Mutating a minibinder against phage major tail protein 2

The target was phage major tail protein 2 from Clostridia.

Target sequence: MALKTDYKADVFEGNRKYQISTDAQGKSEIVDVTTYSQEGDLFKPEDINAITTEINRMTREVELTLLAANWSSTAPYAQTVSVPGLKETDKVQMMSAIKSTTAVATANTWDKMGALVKAGIAGDGEATFYCPKKKPTSDFNIKLVGVSENE

Starting binder sequence: NFYNLSELISELKAALHQGRTALRRQLERDPFEHPEEINAMIEQIKELLARLDELEEYVRRSRFKPQQ

Predicted structure:
């Protein structure tokens, strides 16, 4: 989704101008009577909602296992993994699945194998990962971040 | 076609900063009409910016480290 980033400002000469009028009950109303050559863009609740929705999507992650046995036979080596909820329009990033509790040997393997993946494509319900030079020789986990929620 | 989420975070921050500026102009245009609603939206923007700062740190910590 494309977010608006080109909000226009009000354009007018001098200062803003207001007219004050008082009704029969003694209450005053203040009305903007500025002459604008350009009325600036508004920021509305739907703009907040759109941004919030995108932030929420960007916090969703899925841990995936890439199997040594599942890479294609010739470079660029490819593997497709099922990812429930993923949409081809999702802007996702592949990240490390290593945690503070991950054993050192496992963490080293996942770092080495993960570094071989240089590209990926999001499709509906699946992601394809590409290693252009070397085929991973071990199973390893990664996180895919930014996956849409689908129920 | 994977993305760099740090770039997306920067775009969202820019949109929020522009939105806050637009809201402040709206207060200047109509300073006596429901300023509480405009100020509430400004507070929501502050909260979203804080969430983006946390997400940015998370993205930085979660990158692969292939330097060895």

All structures and binding changes described here were computed, and none was observed in an experiment.

Binding with F2E, Y3D, Y58M and S62N was predicted to worsen sharply relative to the starting binder. In the binder's N-terminal loop, F2 had nestled among target V92, M94, I121, F129 and L144, whereas E2 found no lasting contact. A charge suits such a greasy pocket poorly, which probably contributed. The binder also lost hydrogen bonds from position 3 to target V92 and from position 58 to target E61 and K143.

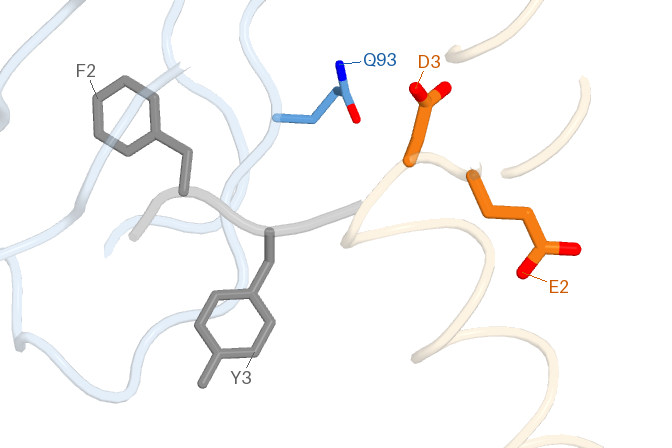
F2E and Y3D near target Q93, with the old binder overlaid on the new pose, old side chains gray, new ones orange and target residues blue. Only one of the repeated predictions is pictured each time, with dashes for its possible hydrogen bonds; the description keeps to bonds found in a majority of the models.

Consider next Y3D, I9L, Q26Y and R29N. Together they were predicted to hurt binding badly. In the first helix, N29 gave up the arginine's salt bridge to target D10, and Y26 hydrogen-bonded to the backbone of target D41 instead of F43. These polar changes may have been costly, since L9 still met target M58. The starting binder remained the running best.

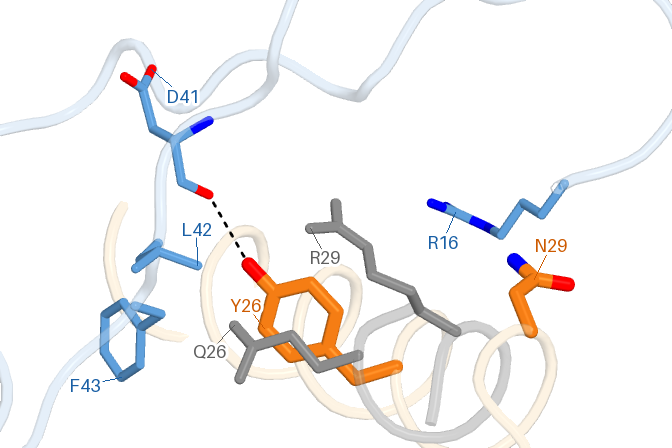
R29N and Q26Y near target R16, D41, L42 and F43, with the old binder overlaid.

For the design with Q18N, A22V, L23A and R29S, binding was expected to be weaker than the running best's. The shorter N18 lost glutamine's hydrogen bonds to the backbone of target T5, D6 and Y7. V22 reached target L42 and F43, but A23 let go of F43, and S29 exchanged the bridge to target D10 for hydrogen bonds to R16 and Y18.

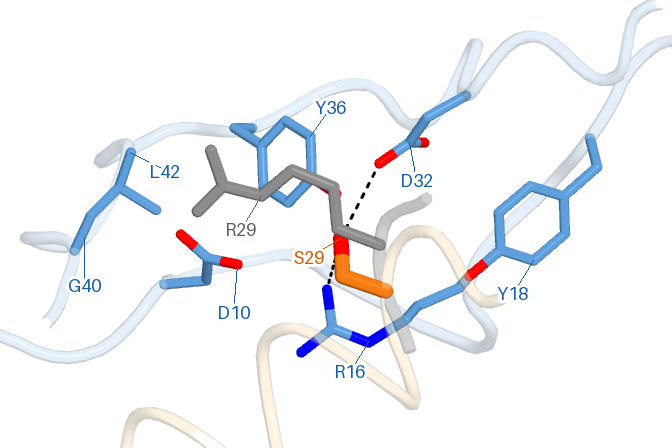
R29S among target D10, R16, Y18 and D32.

Y3D, A15I, S62N and Q67I left the design a stronger predicted binder. A15 had only grazed the target, while the larger I15 rested against target L3 and T5, plausibly filling spare room with nonpolar surface. D3 hydrogen-bonded to target Q93, and N62 kept serine's contacts. Y3D and S62N had also appeared in losing designs, so those losses could not simply be blamed on them. All four mutations were carried forward.

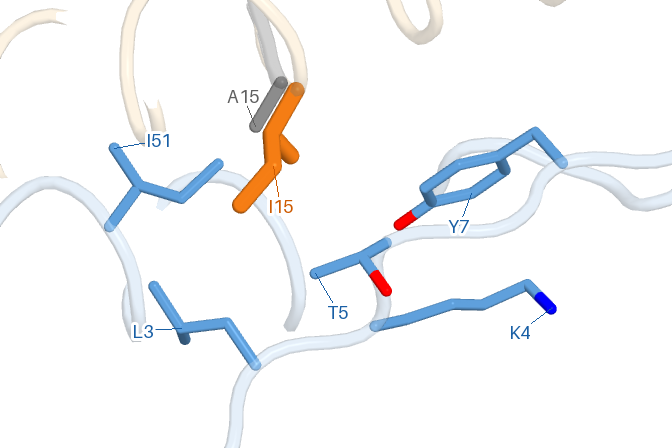
A15I beside target L3, K4, T5, Y7 and I51.

With F2Q, L8M, L16I and Y58F, the computed result was a loss relative to the new running best. Polar Q2 abandoned the hydrophobic pocket, much as glutamate had. In the second helix, F58 lacked the hydroxyl needed to hydrogen-bond with target E61 and K143. M8 and I16 preserved their predecessors' contacts, making them less likely causes.

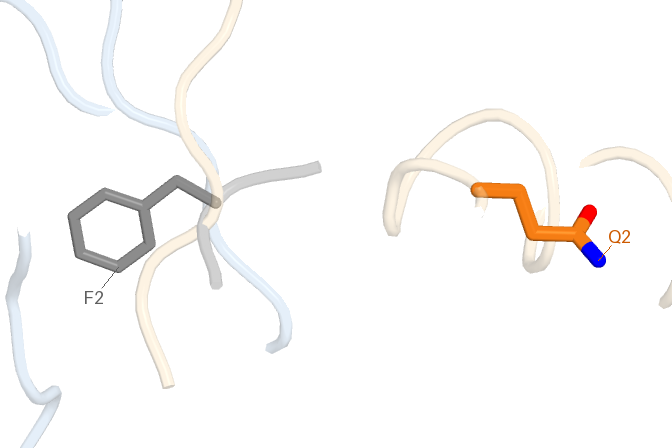
F2Q with the old binder overlaid and no target residue near enough to be drawn.

Binding with L5K, E28I, D30N and F64M was predicted to hold. K5 stayed against target M58 and Q93 and hydrogen-bonded to both, as lysine's long stem and polar tip allow. I28 lost a salt bridge to target R16, and M64 touched less of the target than phenylalanine had. Gains and losses may have cancelled, and the running best stood.

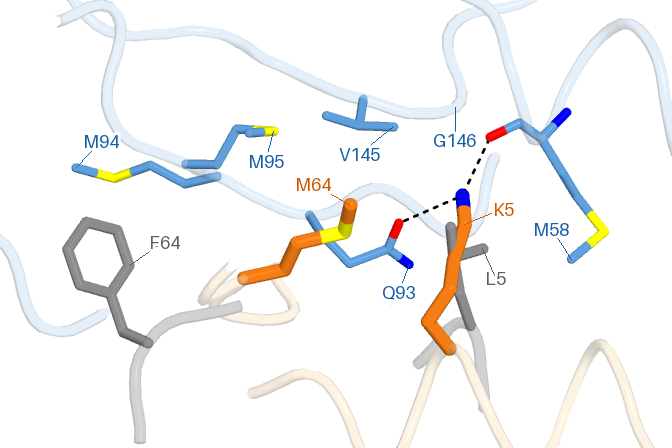
F64M and L5K near target M58, Q93, M94 and M95, with the old binder overlaid.

Now take L8R, L12V, Y58R and P66F. They were predicted to help binding. R8 retained leucine's contact with target M58 and added a salt bridge to target E54, while R58 formed one with target E61. Both arginines thus found acidic partners, despite the nearby positive charges of target R57 and K143. V12 met target I55 and M58. In the binder's tail, F66 lay against target M94, K118 and A119, where proline had made no lasting contact. No single mutation could be credited, and all four joined the running best.

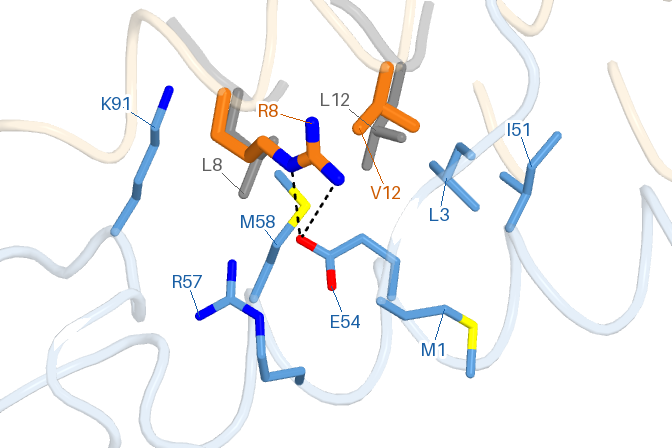
L8R and L12V near target L3, I51, E54, R57, M58 and K91.

For F2W, E7W, G19I and R51S, binding was expected to be far weaker than the running best's. W2 stayed in the pocket but lost target M94 and I121, suggesting that the larger ring fitted less well. W7 forfeited a salt bridge to target K91, and S51 lost contact with target I55 and N56. I19 reached target F43, apparently without making up the difference.

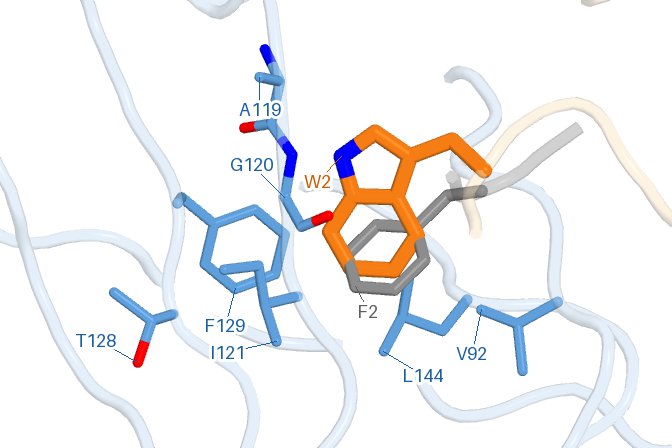
W2 from the F2W mutation among target V92, A119, G120, F129 and L144.

N4Q, L5Y, F64M and F66W left the design about as good a predicted binder as the running best, which was retained. W66 spread onto target V117 and G120, M64 kept target M94, M95 and S96, and Y5 still covered target M58. Q4 lost a backbone hydrogen bond to target V92. The tail seemed to accept different large nonpolar side chains.

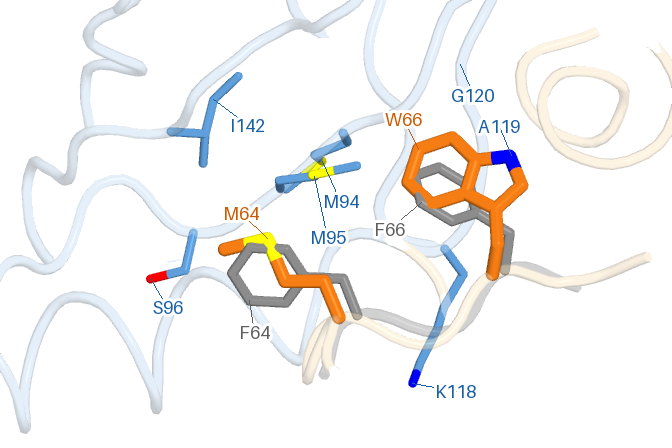
F64M and F66W against target M94, M95, S96, K118 and A119.

For F2E, D3F, T21A and F64Y, the computed result was parity with the running best, which stayed in place. E2 again withdrew from the pocket, but this time F3 took over, contacting target V92, M94, I121, F129 and L144. This suggested that filling the pocket mattered more than which loop position supplied the ring. Y64 kept its neighbours and added a hydrogen bond to the backbone of target W110.

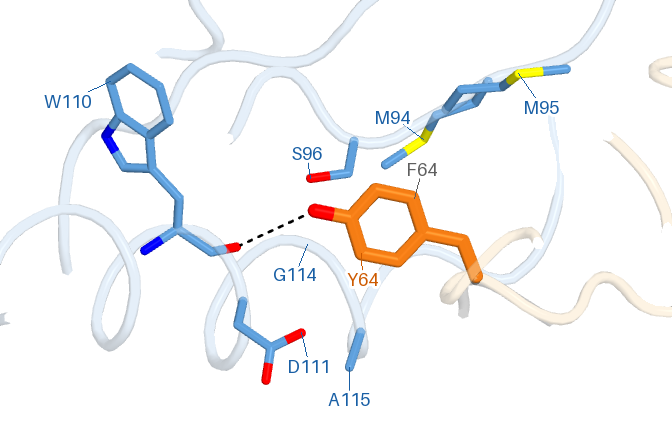
F64Y beside target M94, M95, S96 and W110.

Binding with N1S, F2I, Q18M and L52A was predicted to hold, leaving the running best unchanged. I2 occupied much of the pocket, so an aromatic ring appeared dispensable. S1 and M18 lost hydrogen bonds, and A52 no longer reached target I55 or M58. New contacts from binder N4 and L5 may have compensated.

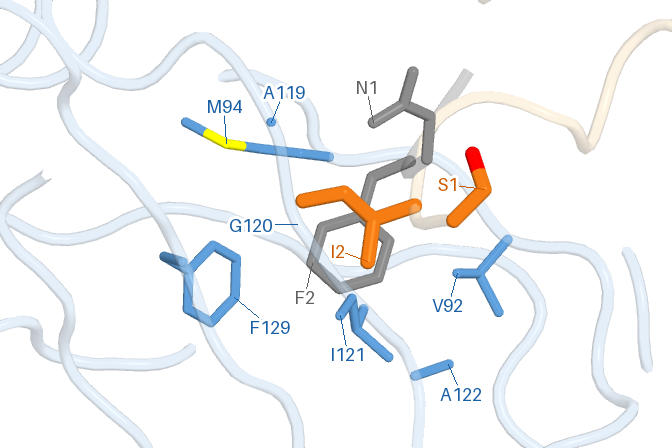
F2I and N1S near target V92, M94, G120, I121 and F129.

Turn to N4F, V12R, A22R and R63I. They were predicted to hurt binding severely. R12 formed a salt bridge with target E54, but binder R8 lost its packing against that residue, so the arginines may have competed. R12 also brought a charge beside hydrophobic target L3, I51 and M58. R22 gained a bridge to target D10, while I63 lost one to target D111 and F4 lost the backbone bond to target V92.

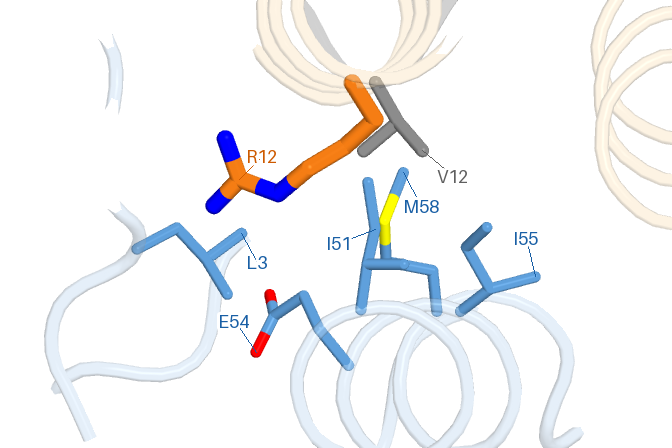
V12R among target L3, I51, E54, I55 and M58.

For L16F, R25H, R29S and L48Y, binding was expected to be much weaker than the running best's. H25 lost the hydrogen bond to the backbone of target K8, and S29 lost salt bridges to target D10 and E39. This stretch probably needed arginine's reach and charge. F16 and Y48 both touched target I55, while binder V12 lost it, hinting at crowding.

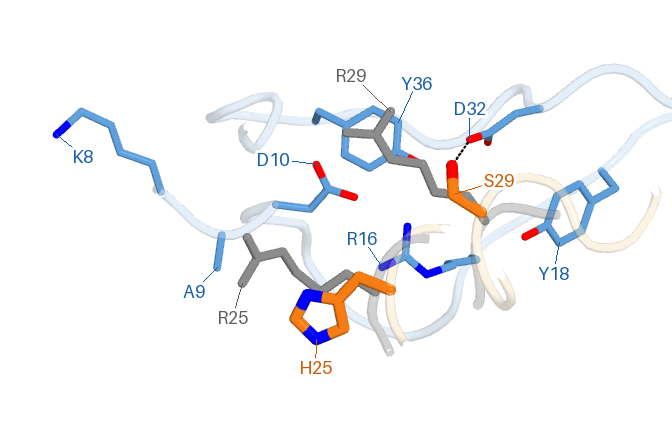
R29S and R25H near target K8, D10, R16, Y18 and D32.

Q26I, F32Y, L48T and R51A left the design a far weaker predicted binder. I26 still touched target L42, but its side chain could not hydrogen-bond to the backbone of target F43. T48 and A51 largely withdrew from target T52, I55 and N56, probably loosening the second helix's hold. Y32 kept its contact with target I30.

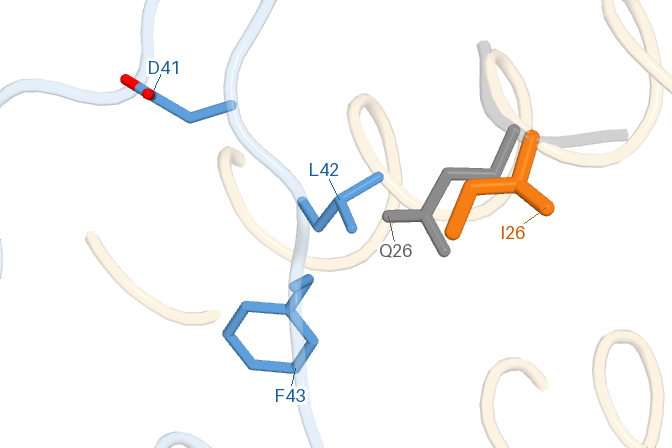
Q26I beside target D41, L42 and F43.

With N1S, R8K, F32G and L55F, the computed result was a loss relative to the running best. K8 preserved the bridge to target E54 but no longer lay against target K91. G32 gave up the ring that had covered target I30, and F55 shifted from target M58 toward V145. Binder F2 also lost target M94, so the cost may have been spread over several sites.

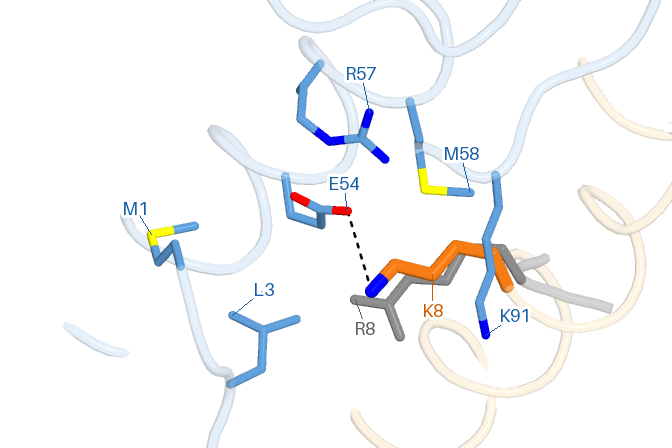
R8K near target E54, R57, M58 and K91.

Binding with N4W, R8Y, G19Y and Q26V was predicted to worsen. Y8 replaced the salt bridge to target E54 with a hydrogen bond, V26 lost the bond to target F43, and W4 lost the one to target V92. Y19 made extensive new contacts with target Y7, F43, D47 and I51, but the added surface apparently did not offset the losses.

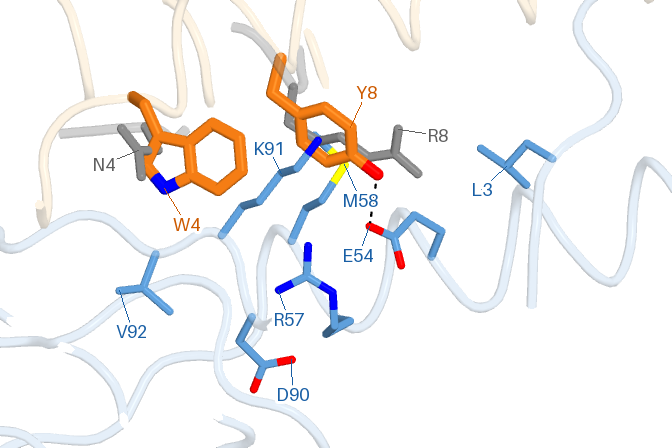
R8Y and N4W near target E54, M58, K91 and V92.

The best design overall combined Y3D, A15I, S62N and Q67I with L8R, L12V, Y58R and P66F. It had a confidently modelled interface and was predicted to bind better than the starting binder.

Final binder sequence: NFDNLSERISEVKAILHQGRTALRRQLERDPFEHPEEINAMIEQIKELLARLDELEERVRRNRFKFIQ

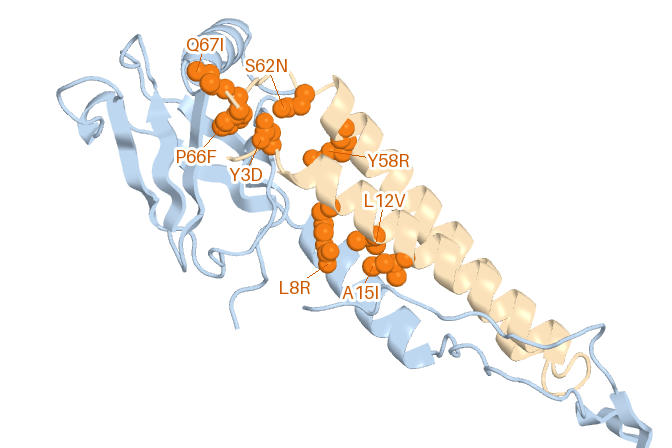
The final complex, with the target pale blue, the binder pale orange and side chains that differ from the start as orange spheres.

Because mutations came in groups, the preferences at individual positions remain inferences. The predictions favor filling the target's pocket of V92, M94, I121, F129 and L144 with phenylalanine or isoleucine at binder position 2, or phenylalanine at position 3. They favor moderately sized aliphatic residues at binder positions 12, 15, 16 and 48 against target L3, I51, I55 and M58, and large hydrophobic or aromatic residues at 64 and 66 around target M94.

Among the binder's polar residues, the predictions favor R8, R29 and R58 opposite target E54, D10 and E61, along with Q26 for the backbone of target F43 and R51 for target N56. They argue against leaving the pocket empty or giving it tryptophan, adding a second arginine at position 12, and trading established salt bridges and hydrogen bonds for extra bulk.